# Side-chain changes in a minibinder against an Rrf2 family transcriptional regulator

The target was an Rrf2 family transcriptional regulator.

Target sequence: MREGVEWAVHCCINLSWVSPDRAVPAARLAEFHGLPAAYLNKQLNALGRAGLVSSRSGPRGGFRLGREPEEITLMDVAVAIDGSARAFLCTGIRHQGPAGGIADLAGHRTPCTVAQAFSHAELAWRHNLASRTIAELADTVRRANPAAPDQVRRWFDRT

Starting binder sequence: SRKRRQRAFFELAYEEFKEDYGGGSKYTLSKEERDENLRIYLNILKPILSPEVYEDFLEFLEEQ

The predicted pose of the binder on its target:
């Protein structure tokens, strides 16, 4: 999970503060974060395909959140940007070559202990992300810096 | 809702179960084999999830 997810989460938080009143052009979001506009637009389009943001064309166009911030999880954002591919894939190495003959004799059709350990770790990690919403993160930022939502709104109000 | 917010997680968990524990494209499991692998998978999940989310996952599985 890489930079695109981090930037997408920050964009969703900012949109949660701005979005009800206005759509935000990708170029303005990129300017605010000091990011390449093409890269951020790629991330915003990925979020759009997942229904997490929506876009409008025209002079008042741009991006808005496509769901309430309380209904967008960190896992939703991570999947939209990075996809659902797992970090560990069971290849069935116990069933290849001479080891495969041993496993077949034991009758094992269950993933091995190693695969189960990685399943546990990844499920725990993904569940943690699924338990956190954009609204909750936005509230955490606001509590640490109460001026941030108004400062963000004022920045985006400037032409 | 809690169940709606967890849906992406449940779908990914179910896909992992089907691919890695349910035989995927490699095996056709007997009902007994699939039930045993499901028990193993649920035992992995149970300590991770709150009791409420665990029950939501069981309900999700019944809908599949």
């Amino acid at each position: 999970m890489r930079e695109g997810v981090e930037w997408a989460v920050h964009c969703c938080i900012n949109l949660s503060w701005v979005s009800p009143d206005r759509a935000v052009p990708a170029a303005r979001l990129a300017e605010f974060h000091g990011l390449p506009a093409a890269y951020l637009n790629k991330q915003l389009n990925a979020l759009g395909r997942a229904g997490l943001v929506s876009s409008r064309s025209g002079p008042r166009g741009g991006f808005r959140l496509g769901r309430e911030p309380e209904e967008i999880t960190l896992m939703d954002v991570a999947v939209a940007i990075d996809g659902s591919a797992r970090a560990f894939l069971c290849t069935g190495i116990r069933h290849q070559g001479p080891a495969g003959g041993i496993a077949d004799l034991a009758g094992h059709r269950t993933p091995c202990t190693v695969a189960q350990a990685f399943s546990h770790a990844e499920l725990a990690w993904r569940h943690n992300l699924a338990s956190r919403t954009i609204a909750e993160l936005a509230d955490t930022v606001r509590r640490a810096n109460p001026a941030a939502p108004d400062q963000v709104r004022r920045w985006f109000d400037r032409t | 809702s809690r169940k709606r917010r967890q849906r992406a997680f449940f779908e990914l968990a179910y896909e992992e179960f089907k691919e890695d524990y349910g035989g995927g494209s490699k095996y056709t499991l007997s009902k007994e084999e699939r039930d045993e692998n499901l028990r193993i998978y649920l035992n992995i999940l149970k300590p991770i999830l709150s009791p409420e989310v665990y029950e939501d996952f069981l309900e999700f599985l019944e809908e599949q």

All structures and binding effects described here were computed, not measured.

## D20Y/I48F

The D20Y/I48F mutant was classified as strongly affinity-reducing in the prediction. In the parent, here the starting binder, D20 in helix 1 formed a salt bridge with target R86, while I48 in helix 2 lay against target H120, L123, A124 and H127. The mutant could not be placed reliably on the target, so the lost charge and the added bulk both remained possible causes.

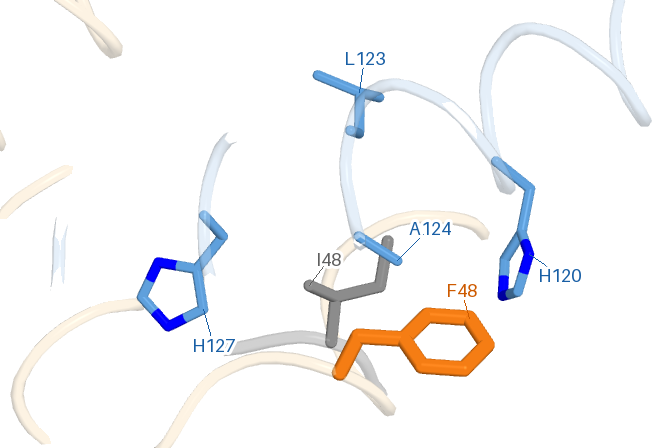
I48F overlaid on the parent's pose, with the old side chain in gray, the new one in orange and target H120, L123, A124 and H127 in blue. In every panel, a dashed line is a polar contact in that particular model; the description keeps to bonds found in a majority of the models.

## F9I

The F9I variant's predicted grip on the target was far looser than the parent's. Binder F9, in helix 1, had rested against target M75, L123, R126 and H127. No dependable complex emerged with isoleucine, whose shorter, branched side chain probably could not cover the same surface as a flat ring.

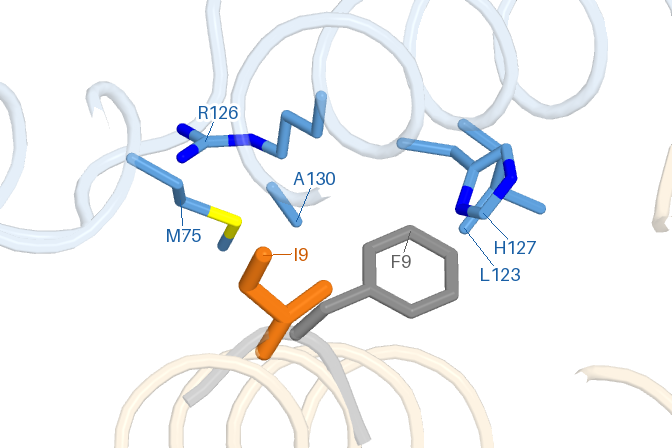
F9I overlaid on the parent's pose, near target M75, L123, R126 and H127.

## A13L/K26M

The A13L/K26M changes severely compromised predicted affinity. Binder A13 in helix 1 had only grazed target L123, and K26 in the loop had hydrogen-bonded to the backbone of target T91. Leucine needs more room and methionine cannot donate that bond, but the mutant's placement was too uncertain to test either explanation.

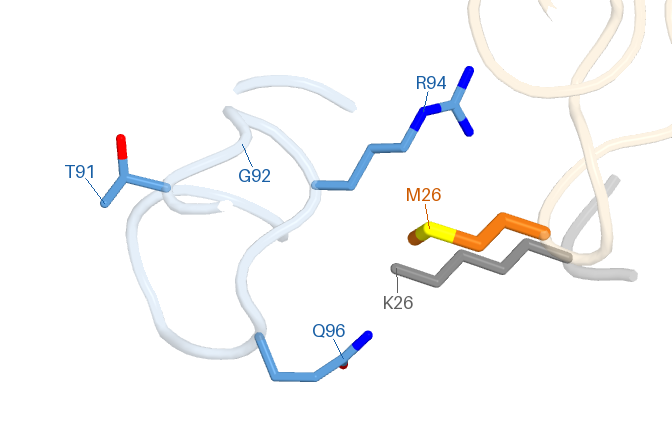
K26M beside target T91, G92, R94 and Q96.

## R5N/L49H

The prediction classed R5N/L49H as strongly affinity-reducing. In binder helix 1, R5 had formed a salt bridge with target E71; N5 instead hydrogen-bonded to the backbone of target E70 and touched T73. Binder H49, in a loop, met target H127 as leucine had. Binder S1 also lost target E71, and binder F9 lost target M75. These losses may have outweighed gains elsewhere, though neither change was tested alone.

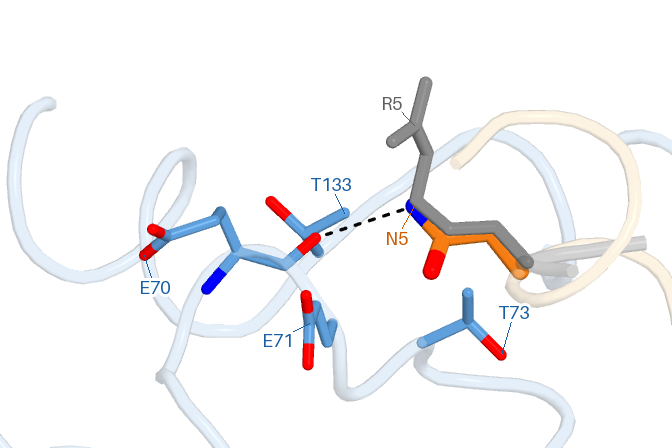
R5N with target E70, E71, T73 and T133.

## E16D

The E16D variant's modelled grip was tighter than before. In binder helix 1, E16 had leaned on target R86 and hydrogen-bonded to target S119. D16 gave up that bond but formed a salt bridge with R86, suggesting that the shorter side chain positioned its charge more favorably. Binder Y21 also settled against target S119, and binder I40 against target Q116. This mutant became the parent.

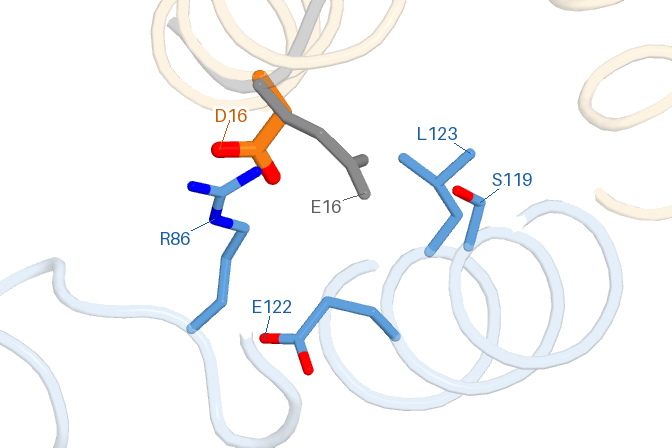
E16D among target R86, S119, E122 and L123.

## Y21F

The Y21F change sharply lowered predicted affinity. In binder helix 1, phenylalanine kept tyrosine's contacts with target P111, Q116 and S119, but lacked the hydroxyl that had hydrogen-bonded to S119. Binder I40 and I44 also lost contact with target Q116 and S119, respectively. The hydroxyl therefore seemed to help seat both helices.

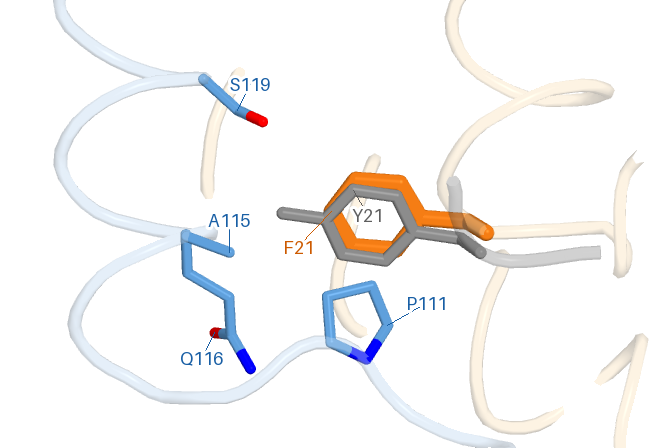
Y21F next to target P111, A115, Q116 and S119.

## D16Q

D16Q was computed to be strongly affinity-reducing. The binder's glutamine still touched target R86 and made hydrogen bonds to target S119, but a neutral amide could not keep the salt bridge. Binder Y21 meanwhile lost its own bond to S119. New salt bridges elsewhere, including one from binder E19 to R86, apparently did not compensate.

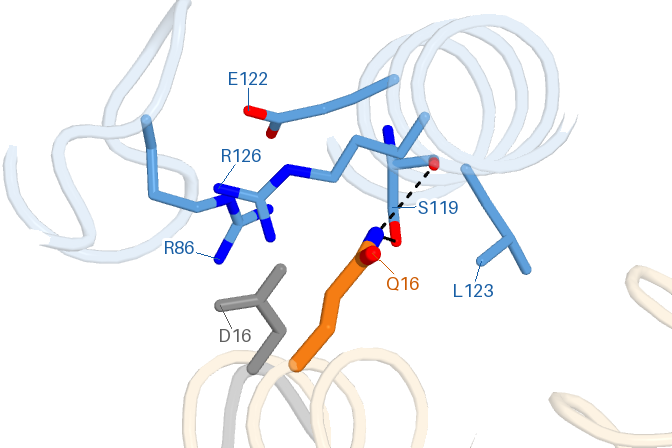
D16Q with target R86, S119, E122, L123 and R126.

## N37T/I48Y

The N37T/I48Y variant was predicted to hold the target far more loosely. In binder helix 2, N37 had hydrogen-bonded to target T110 and the R109 backbone, and I48 had occupied the target surface between H120 and H127. The mutant had no trustworthy binding arrangement. As with I48F, a ring at position 48 may have been too bulky, but a second change clouded both comparisons.

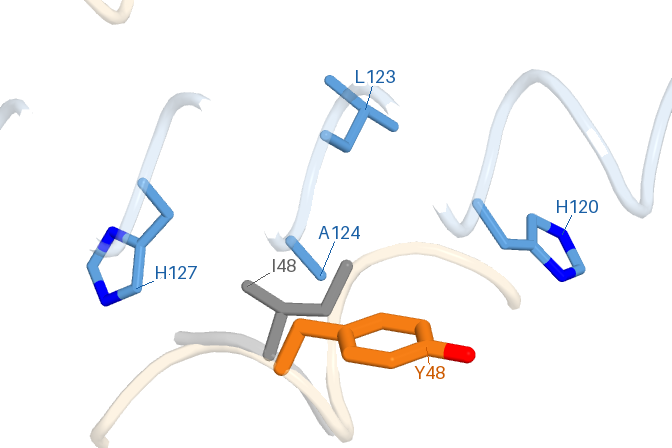
I48Y beside target H120, L123, A124 and H127.

## D16E/I44E

The D16E/I44E changes greatly weakened computed affinity. Binder E16 kept the salt bridge to target R86 and bonded to target S119, while binder Y21 lost its S119 bond. In helix 2, I44 had nestled against target Q116, S119 and H120, but E44 only skimmed this patch. Burying a charge is costly, which could explain the retreat, although reversing E16D may also have hurt.

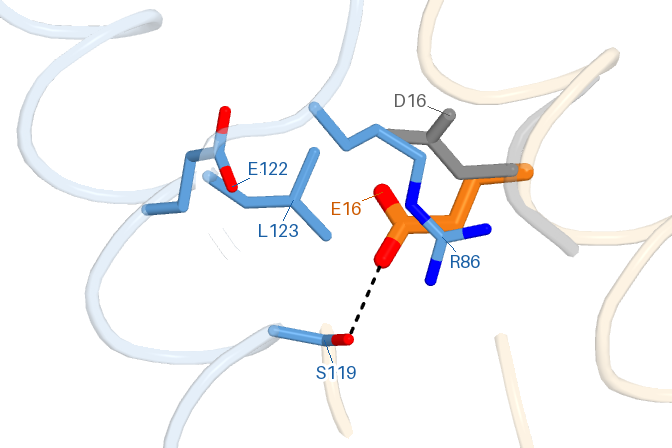
D16E near target R86, S119, E122 and L123.

## K26Y/L29E

K26Y/L29E fell among the mutants predicted to reduce affinity strongly. In this parent's loop, K26 hydrogen-bonded to the backbone of target H95 and L29 lay along target R109. Glutamate might seem a natural partner for arginine, yet leucine can suit its nonpolar stem. Without a reliable model of the complex, the cause stayed unresolved.

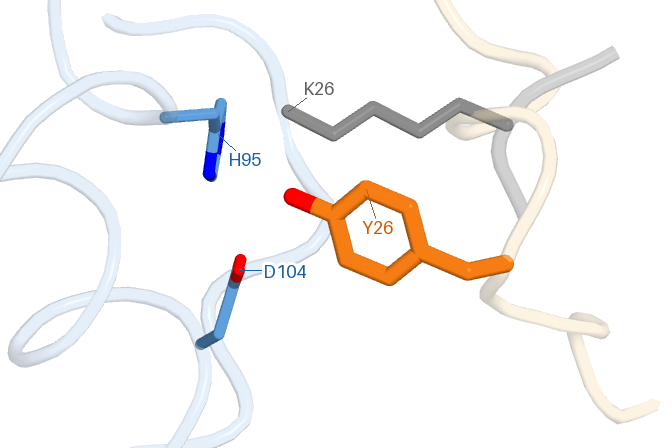
K26Y overlaid on the parent's pose, with target H95 and D104.

## Y21T/E33Y

The Y21T/E33Y variant's expected grip was much looser than the parent's. Threonine removed the binder ring that had spanned target P111, Q116 and S119, whereas E33 in helix 2 had only brushed target G107 and R109. The mutant's position on the target was uncertain. Y21F made the loss of tyrosine a plausible cause, without clearing E33Y.

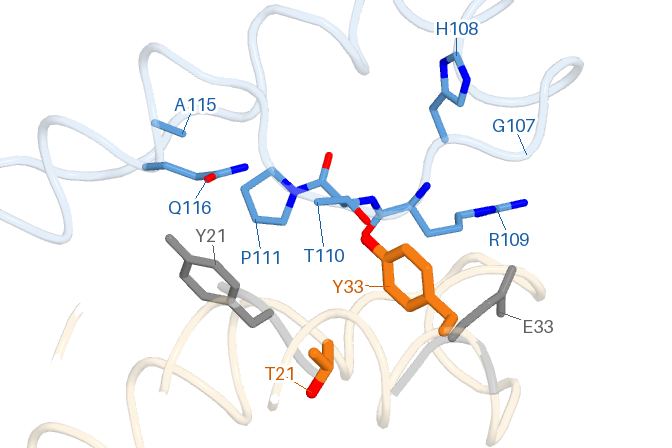
Y21T/E33Y overlaid on the parent's pose, near target G107, R109, P111 and Q116.

## L12W/E36R

The L12W/E36R changes boosted predicted affinity. In binder helix 1, L12 had reached only target M75. W12 additionally contacted target S84, R86, E122, L123 and R126, and hydrogen-bonded to the S84 backbone. In helix 2, E36 had no steady partner and R36 merely grazed target T110. The contacts pointed to the broad indole ring filling unused space, although the changes were not separated. Both were carried forward in the new parent.

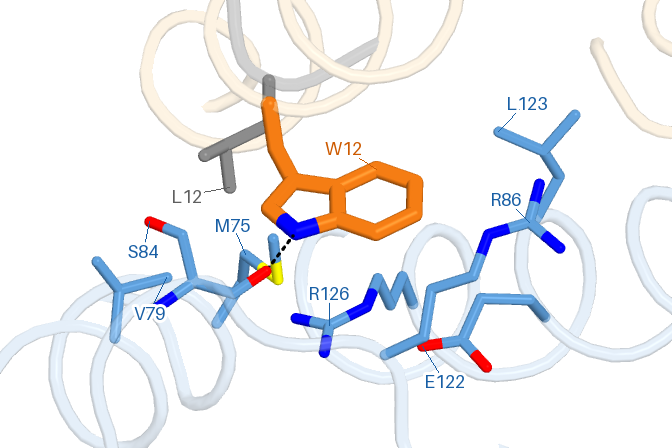
L12W among target M75, S84, R86, E122, L123 and R126.

## N37R

N37R was classified as affinity-reducing in the prediction. The binder's arginine kept the hydrogen bond to the backbone of target R109 and lay against R109 and T110, but lost asparagine's bond to T110. Binder loop residues Y27 and L29 also came away from R109, so the longer, positive side chain may have disturbed its neighbors.

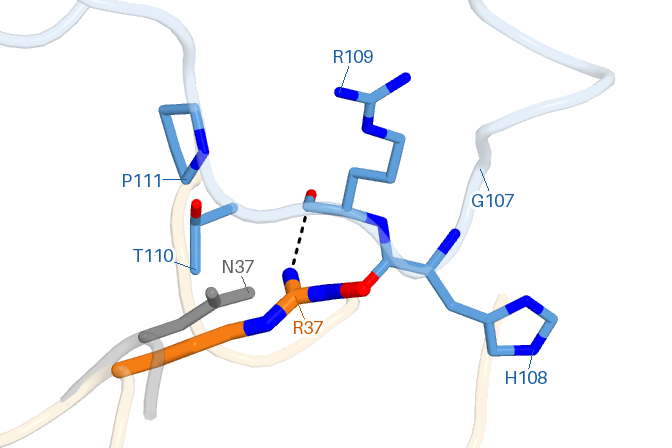
N37R beside target H108, R109, T110 and P111.

## T28W/I44H

The T28W/I44H variant's computed hold was far weaker than before. Binder loop position 28 scarcely reached target R109 with either side chain. Binder H44 made hydrogen bonds to target Q116 and H120 but lost isoleucine's contact with S119, and binder Y21 lost its S119 bond too. New polar bonds seemed a poor trade for that close fit, though T28W could have contributed.

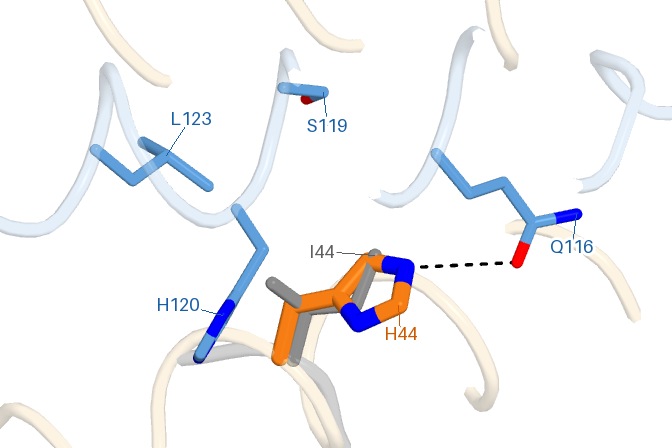
I44H with target Q116, S119, H120 and L123.

## Q6M/R36Y

The Q6M/R36Y changes raised modelled affinity. In binder helix 1, Q6 had made only glancing contact with target H127, A130 and S131, whereas M6 settled onto H127 and A130. Binder Y36, like arginine before it, hardly met target T110. Methionine's flexible, nonpolar chain offered the likelier explanation, but it was not tested alone. The double mutant became the parent.

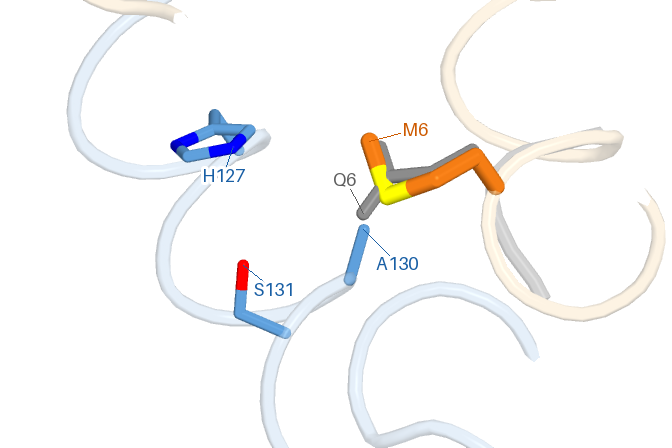
Q6M near target H127, A130 and S131.

## W12Y

The prediction classed W12Y as affinity-reducing. The binder's tyrosine touched the same target residues as tryptophan, but exchanged the hydrogen bond to the S84 backbone for bonds to E122 and R126. Tryptophan may have filled the site more fully, or a backbone partner may have been worth more than flexible, charged side chains.

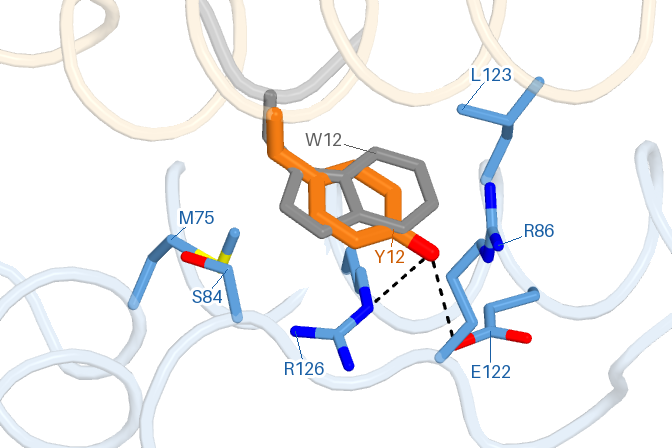
W12Y among target M75, S84, R86, E122, L123 and R126.

## R5L/Y41E

The R5L/Y41E variant's predicted grip was far looser than the parent's. Binder L5 touched target E71 and T73 but could not form arginine's salt bridge. In helix 2, E41 kept tyrosine's contact with target L123 and added a hydrogen bond to target H120, while binder Y21 lost its contacts with target P111 and Q116 and its bond to S119. The missing salt bridge, a charge beside nonpolar L123, or both could have been responsible.

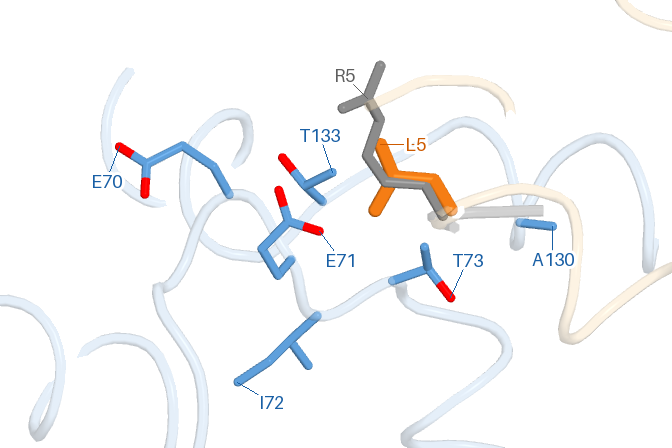
R5L beside target E70, E71, T73 and T133.

## The final design

The best design carried Q6M/L12W/E16D/E36Y relative to the start and was predicted to bind far better, with a confidently modelled interface.

Final binder sequence: SRKRRMRAFFEWAYEDFKEDYGGGSKYTLSKEERDYNLRIYLNILKPILSPEVYEDFLEFLEEQ

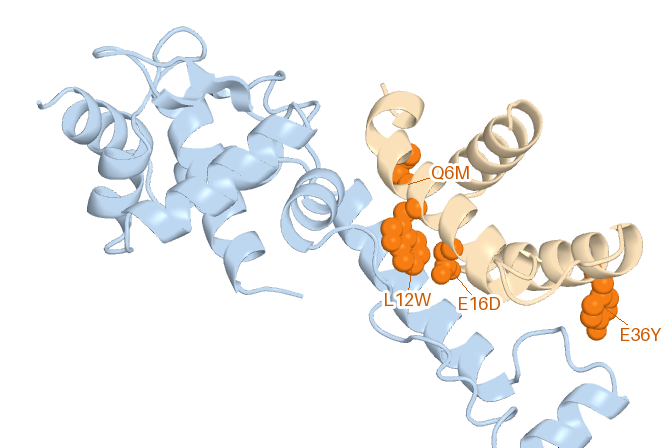
The final complex, with the target in pale blue, the binder in pale orange and the side chains that differ from the start as orange spheres.

## What this target wants from a binder

The predictions favored broad nonpolar coverage of the target helix around H120, L123 and H127, supplied by binder F9, W12, Y41, I44, L45, I48 and L49, and extended toward target A130 by M6. Single changes supported large rings in helix 1: phenylalanine over isoleucine at position 9, and tryptophan over tyrosine at 12.

Around that core, they favored precisely placed polar groups. Binder position 16 did best with a short acid facing target R86, position 21 with tyrosine's hydroxyl on target S119, and position 37 with asparagine bonding to target R109 and T110. Salt bridges from binder R5 to target E71 and from binder D20 to target R86 also appeared worth keeping, on the weaker evidence of double mutants.

The predictions consistently disfavored mutants that broke the bond between binder Y21 and target S119, even when new hydrogen bonds formed elsewhere. Paired changes also cautioned against polar or charged replacements for binder I44, an acid at 41, rings at 48, and replacing K26 or L29 in the loop.